The starting design is an 89-residue minibinder directed at fructose PTS transporter subunit IIA from Faecalicoccus.

Target sequence: MEIGRMLCIENIYLKEKLNTKDEVLHFIGEVLWANKYIDDKEKVYEGYIARESEGTTGFGDSFAIPHCKSSAIHEAAIVVITLNRGIEWQAMDGKPVDFVIALAIPEALSGTLHLELLGKLASNLMEESFTEGLRNAKNKEELFKVLKVAIEEEEL

Starting binder sequence: SKYTRLLNFFRILFQEFVNDITEETLKILEKEIYDVIRKWSQKEIDEMEEVIKSELNKALNDPSATPDEILMLKTFLMLHQKVKKKLQQ

Backbone model:
Amino acid sequence: MEIGRMLCIENIYLKEKLNTKDEVLHFIGEVLWANKYIDDKEKVYEGYIARESEGTTGFGDSFAIPHCKSSAIHEAAIVVITLNRGIEWQAMDGKPVDFVIALAIPEALSGTLHLELLGKLASNLMEESFTEGLRNAKNKEELFKVLKVAIEEEEL
Amino acid sequence: SKYTRLLNFFRILFQEFVNDITEETLKILEKEIYDVIRKWSQKEIDEMEEVIKSELNKALNDPSATPDEILMLKTFLMLHQKVKKKLQQ
Repeated sequence: MEIGRMLCIENIYLKEKLNTKDEVLHFIGEVLWANKYIDDKEKVYEGYIARESEGTTGFGDSFAIPHCKSSAIHEAAIVVITLNRGIEWQAMDGKPVDFVIALAIPEALSGTLHLELLGKLASNLMEESFTEGLRNAKNKEELFKVLKVAIEEEEL
Repeated sequence: SKYTRLLNFFRILFQEFVNDITEETLKILEKEIYDVIRKWSQKEIDEMEEVIKSELNKALNDPSATPDEILMLKTFLMLHQKVKKKLQQ
């Protein structure tokens, strides 16, 4: 499994001026479309909305991990968005979200792949050193390195 | 708290395969629990078990709780207990 290839520095967006969860989910679709991961923005957006309706992806501590499994997604991808101010995400701890790590998963690869990705992400988000590393990153190059190291750790 | 964080992460993960529970997906979830709690003290591991039991009891007594929430909590408790036993070896 090539989790490290899912992360591309071009999918990292810092200090974005998005004001609602809906705007963030639309933005994720635009990024995925522009970078050729998907061929149907509306279907992917609907997929993110459908998953949110099953239960919030606002993990806590101002992090959210929206994720979507869709036949419109051709290659697994991670999109990272930080926001210049926290927004409402109905997060489990009631806090606004300002750090979004989005997963896009092809439906054909849906079996264990997305569970492994979510599990690896979740495990790392529980570590203060990882979350501090993400938040202290000065630019997207530093953020990419922190995330890539964490995601690839168990592949050795 | 770390207990609430683990509960919330398990809720998110479980939702992704609630309609595709297999021996393979359960082993993946078990591994994720193991990787987290193997770093915890025995007291913390025992306290987490009590948190899961408390949440399950609340859900069983809540008419608005969904079957999926109850299934999630039962699955989490089973896997947590299984990992707890493995760590005691």

All structures and binding outcomes described here are computational predictions, and none has been measured.

Two binder helices face the target. On helix 1, Phe9, Ile12 and Leu13 cover a largely nonpolar surface that includes target Phe59, Ile65, Met92 and Leu118, while Arg5 and Glu16 form salt bridges with target Asp61 and Arg51, respectively. Helix 2 runs alongside the target from Thr112 to Glu127, which pairs with binder Lys39. Each variant is compared with the parent sequence, meaning the best design up to that point.

## Variant 1: I12S and E24L

Adding I12S and E24L to the binder should make binding weaker. In the parent sequence, Ile12 sits among target Thr57, Phe59, Ile65 and Met92, and Glu24 on helix 2 rests against target Thr112. The variant cannot be placed reliably on the target. A small polar serine plausibly leaves the nonpolar patch uncovered, although the two mutations are not separated.

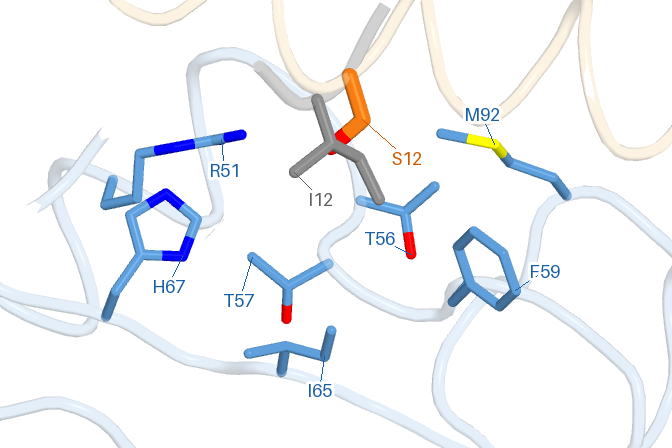
I12S near target Thr57, Phe59, Ile65 and Met92, with the old side chain in gray, the new one in orange and target residues in blue. Dashes in these pictures mark polar contacts in a single prediction; some don't hold up in repeat predictions, and the text doesn't count them.

## Variant 2: L13Q and V36W

Together, L13Q and V36W are a large predicted loss for binding. Binder Leu13 lies against target Leu115, Leu118 and Gly119, and Val36 on helix 2 meets target Ser123 and Met126. No dependable binding geometry emerges for the variant. Burial of a polar amide, crowding by tryptophan, or both could be responsible.

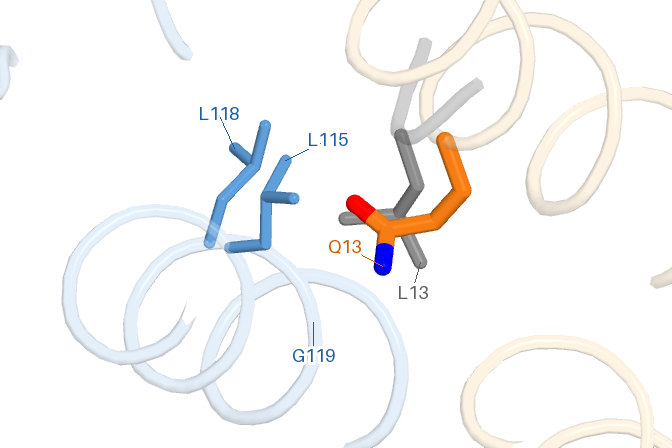
L13Q beside target Leu115, Leu118 and Gly119.

## Variant 3: Q15E

Q15E is predicted to be neutral for binding and is not retained. At this helix 1 position, glutamate touches target Arg51 and Glu54 just as glutamine does. Its negative charge lies close to that of Glu54, and attraction to Arg51 may offset the repulsion.

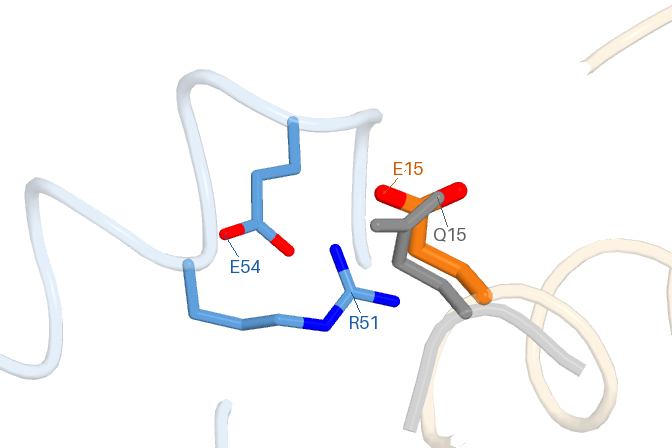
Q15E with target Arg51 and Glu54.

## Variant 4: E24G

With E24G, computed affinity for the target is about the same, and the parent sequence stands. Glycine gives up the contact with target Thr112, which therefore seems to contribute little. Other contacts also shift, including a new salt bridge between binder Lys31 and target Glu155, so some compensation is possible.

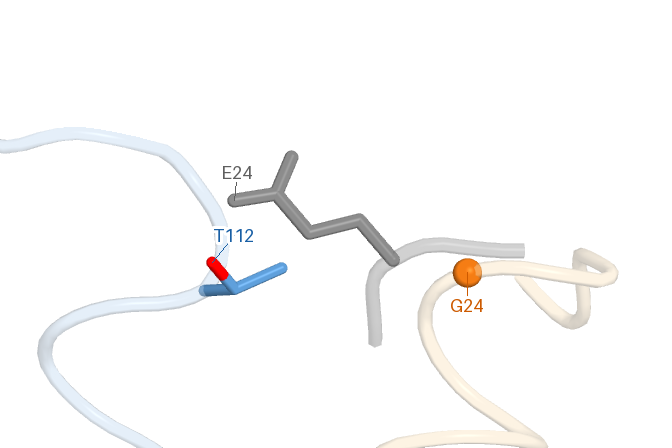
E24G next to target Thr112.

## Variant 5: E16Y

Once E16Y is introduced, the design is expected to become a weaker binder. Besides pairing with target Arg51, binder Glu16 hydrogen-bonds to target His67 and touches His114 and Leu118. The variant's placement is uncertain, but a bulky, uncharged ring probably cannot replace a carboxylate among these polar partners.

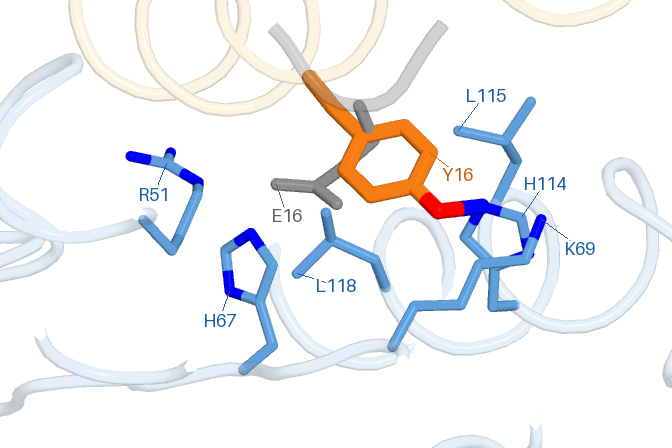
E16Y among target Arg51, His67, His114 and Leu118.

## Variant 6: E24H

E24H leaves predicted binding essentially where it is and is not carried forward. Histidine only grazes target Thr112, against which the glutamate rests. As with glycine, loosening this contact has no evident cost, suggesting a tolerant position.

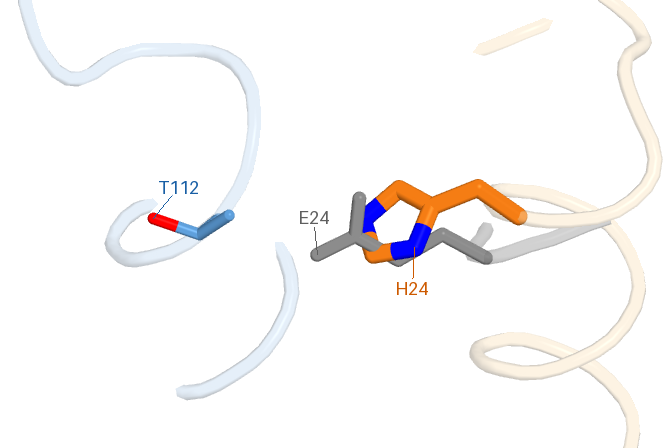
E24H beside target Thr112.

## Variant 7: F9D and E32R

Adding F9D and E32R should make binding much weaker. Binder Phe9 contacts target Phe59 and Ala122, while Glu32 on helix 2 lies over target Gly119. The resulting complex is too uncertain for new contacts to be assigned. Burying aspartate against a nonpolar surface is a likely penalty, but the charge reversal at binder position 32 may also contribute.

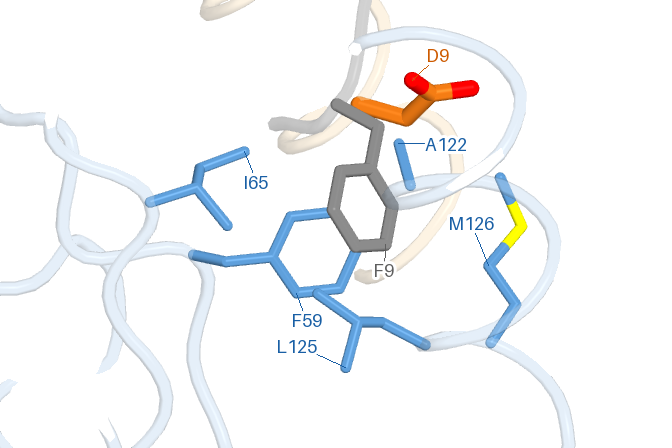
F9D facing target Phe59, Ala122 and Met126.

## Variant 8: N8Y

N8Y is a predicted gain for binding and enters the parent sequence. Asn8 on helix 1 touches only target Met92. Tyrosine also reaches target Phe59 and Asp93 and hydrogen-bonds to the Met92 backbone. Nearby, binder Arg5 gains a hydrogen bond to the backbone of target Met126. The ring's broader coverage and the added hydrogen bonds appear to outweigh packing lost elsewhere, such as that of binder Leu13 against target Leu115.

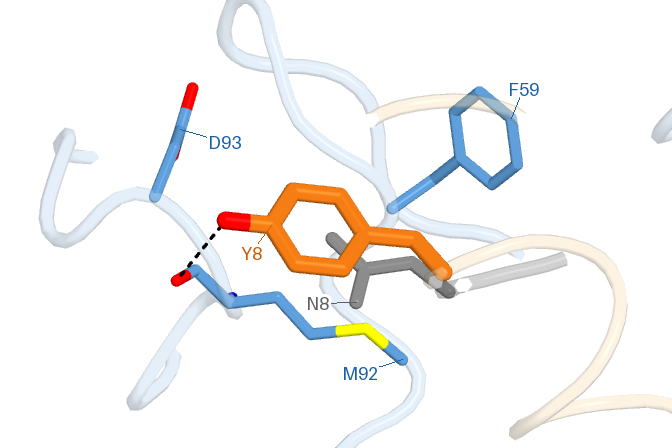
N8Y with target Phe59, Met92 and Asp93.

## Variant 9: Y8M

Y8M is modelled as unfavorable for binding, so Tyr8 stays. Methionine still meets target Phe59 and Met92 and adds Thr56 and Thr57, but it loses Asp93 and the backbone hydrogen bond. Flexible nonpolar contact seems a poor substitute for a rigid ring with a polar tip.

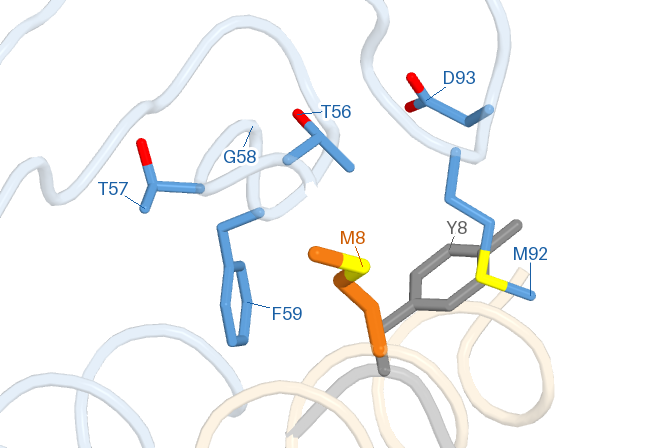
Y8M near target Thr56, Thr57, Phe59, Met92 and Asp93.

## Variant 10: I12M and W40V

With I12M and W40V, predicted affinity worsens. Binder Met12 keeps target Thr57, Phe59 and Met92 but loses the contacts that isoleucine makes with Ile65 and Leu118. In a binder loop, Trp40 just brushes target Met126, and valine makes no lasting contact. Branched isoleucine may fill its site better, although either mutation could account for the loss.

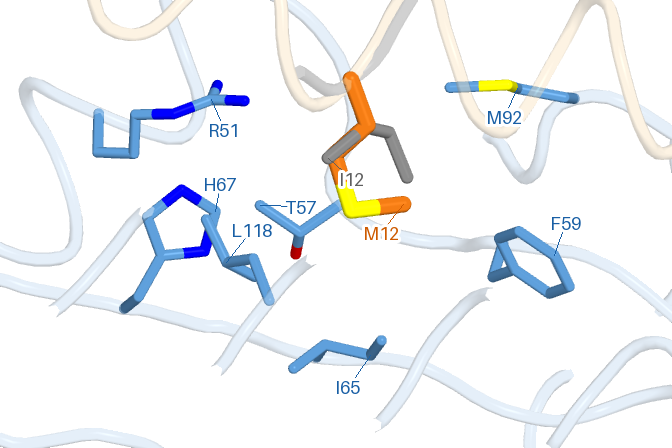
I12M among target Thr57, Phe59, Ile65, Met92 and Leu118.

## Variant 11: F9Y

Once F9Y is introduced, the binder is expected to hold the target more weakly. Phe9 in the current parent sequence contacts target Phe59, Gly119, Ala122, Ser123 and Met126, and tyrosine loses Phe59 and Gly119. The added hydroxyl may be costly to bury or awkward to fit in this mostly nonpolar site.

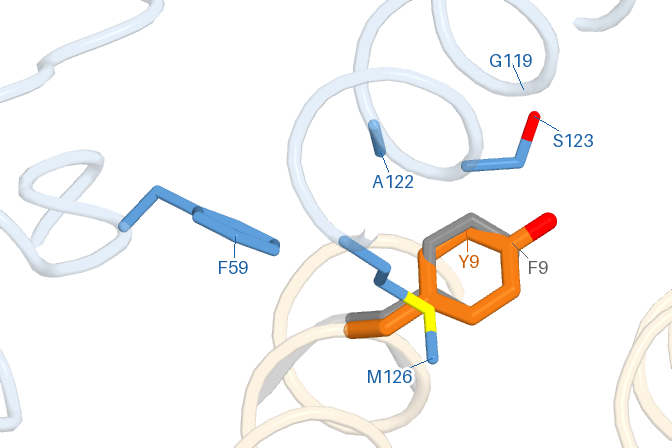
F9Y with target Phe59, Gly119, Ala122, Ser123 and Met126.

## Variant 12: R11G

R11G pushes predicted binding downward. Arg11 on helix 1 leans on target Met92, whereas glycine has no stable contact. Binder Arg5 also loses its hydrogen bond to target Met126, and binder Tyr8 and Ile12 part from target Asp93 and Phe59, respectively. Glycine favors helices poorly, so these wider changes may reflect a loosened helix 1.

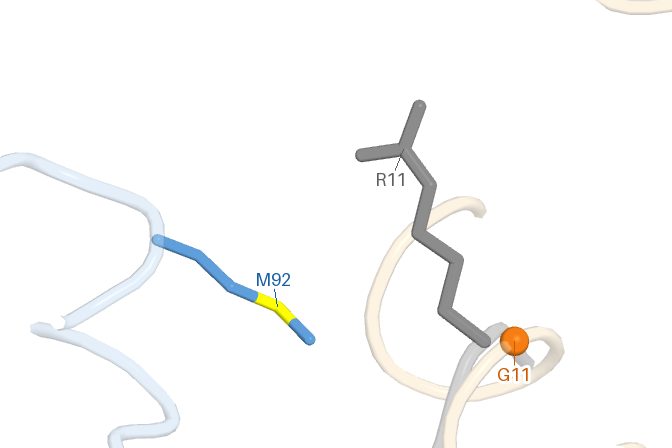
R11G beside target Met92.

## Variant 13: E16Q

Adding E16Q should weaken binding. Glutamine keeps the hydrogen bond to target His67 and the contact with Leu118. It loses the salt bridge with target Arg51, the hydrogen bond to His114 and the contact with Leu115. Because the two side chains are nearly the same size, the result points to a role for the negative charge, consistent with E16Y.

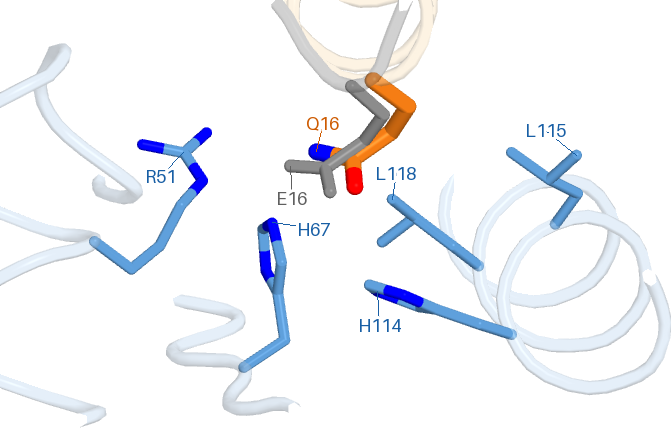
E16Q near target Arg51, His67, His114, Leu115 and Leu118.

## Variant 14: R5K

R5K is a computed gain for binding and joins N8Y in the parent sequence. Lysine preserves the salt bridge with target Asp61 and still lies against target Met126, but it lacks arginine's hydrogen bond to that residue's backbone. These contacts do not explain the improvement.

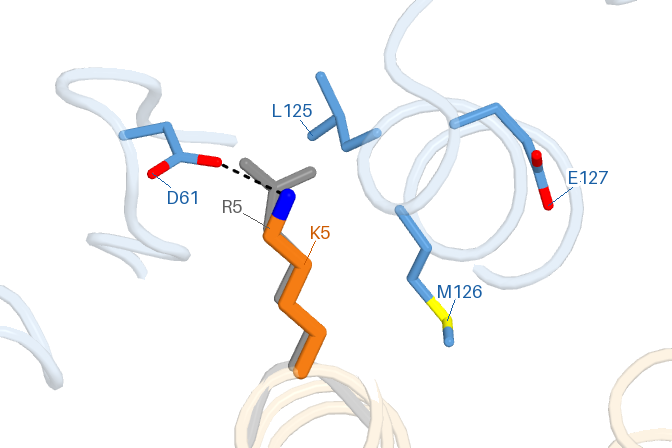
R5K with target Asp61, Leu125, Met126 and Glu127.

## Variant 15: K5W and F9V

K5W with F9V is predicted to be strongly unfavorable for binding. Binder Trp5 spreads over target Phe59, Gly60, Asp61, Leu125 and Met126 but cannot form the salt bridge. Binder Val9 keeps target Phe59, Ala122 and Met126 while losing Gly119 and Ser123. The missing charge, an underfilled site at position 9, or both may outweigh the wider reach of tryptophan.

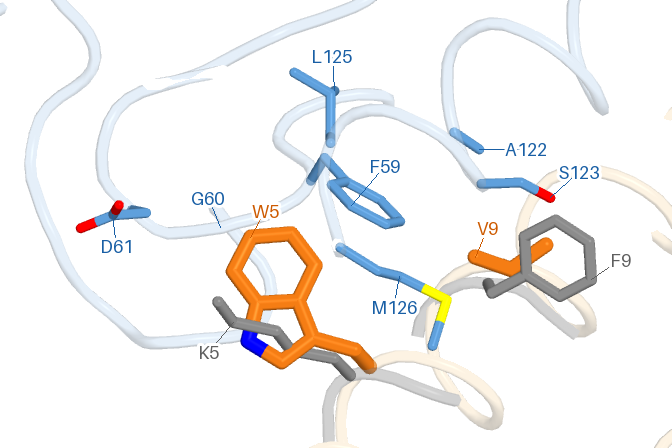
F9V and K5W near target Phe59, Asp61, Ala122, Leu125 and Met126.

## Variant 16: F9L

With F9L, modelled affinity is roughly maintained, and the parent sequence is unchanged. Leucine contacts target Ala122, Ser123 and Met126 but no longer Phe59 or Gly119. Tyrosine loses the same contacts and fares worse, which suggests that its penalty comes from polarity or size.

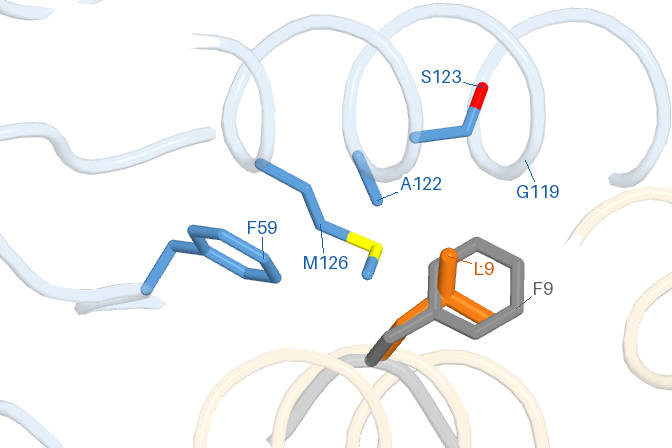
F9L facing target Phe59, Gly119, Ala122, Ser123 and Met126.

## Variant 17: F9L and E32F

F9L and E32F together push predicted binding sharply upward, and both are kept. Binder Glu32 only skims target Gly119, whereas Phe32 settles against target Ala122 and Ser123. Binder Leu9 now meets target Phe59, Ala122 and Met126. Hydrogen bonds appear between binder Lys5 and the target Leu125 backbone, and between the binder Ile12 backbone and target Arg51, although some packing is lost elsewhere.

Since F9L alone is neutral, the gain appears to depend on E32F, perhaps because its ring covers helix surface that glutamate leaves exposed. Whether it also needs the smaller leucine at position 9 is untested.

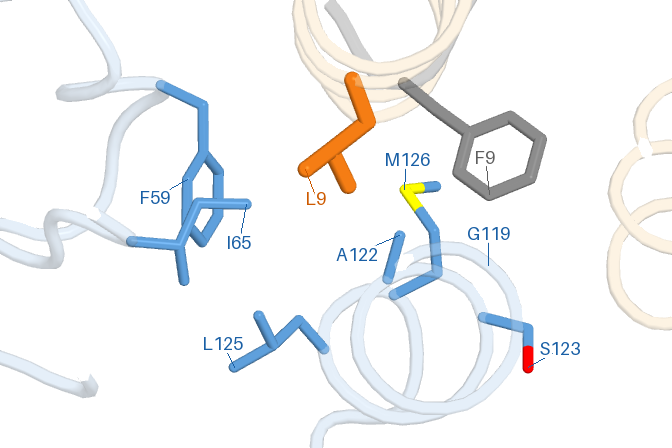
F9L among target Phe59, Ile65, Ala122, Ser123 and Met126.

## The resulting design

The best design overall is variant 17, which carries R5K, N8Y, F9L and E32F and ranks far above the starting design in predicted binding. Its interface is modelled with confidence.

Final binder sequence: SKYTKLLYLFRILFQEFVNDITEETLKILEKFIYDVIRKWSQKEIDEMEEVIKSELNKALNDPSATPDEILMLKTFLMLHQKVKKKLQQ

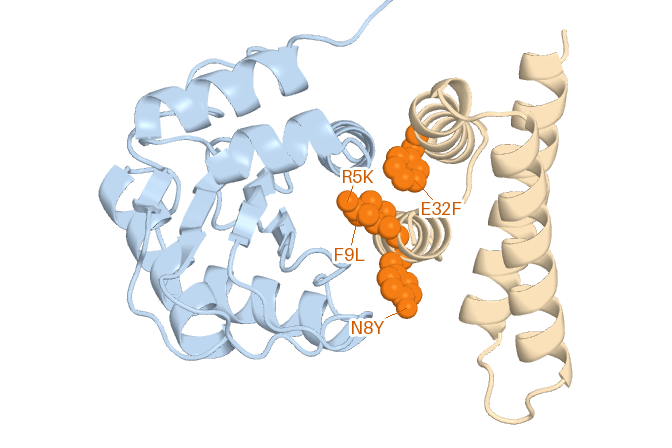
The whole final complex, with the target in pale blue, the binder in pale orange and side chains that differ from the start as orange spheres.

The predictions favor an interface carried mainly by binder helix 1, with a nonpolar center flanked by charges. At one end, position 5 pairs with target Asp61, and lysine is preferred to arginine. At the other, position 16 favors glutamate for target Arg51 and His67. Between them, the preferred binder residues are Tyr8 against target Phe59 and Met92, leucine or phenylalanine at position 9, and Arg11. Ile12 and Leu13 also seem worth keeping, though the evidence comes only from paired mutations. On helix 2, Phe32 is favored in combination with Leu9, while position 24 tolerates glycine or histidine.

The predictions argue against removing the charge at binder position 16, and against methionine at 8, tyrosine at 9 or glycine at 11. Less directly, they disfavor polar residues in the nonpolar center and trading the positive charge at position 5 for bulk.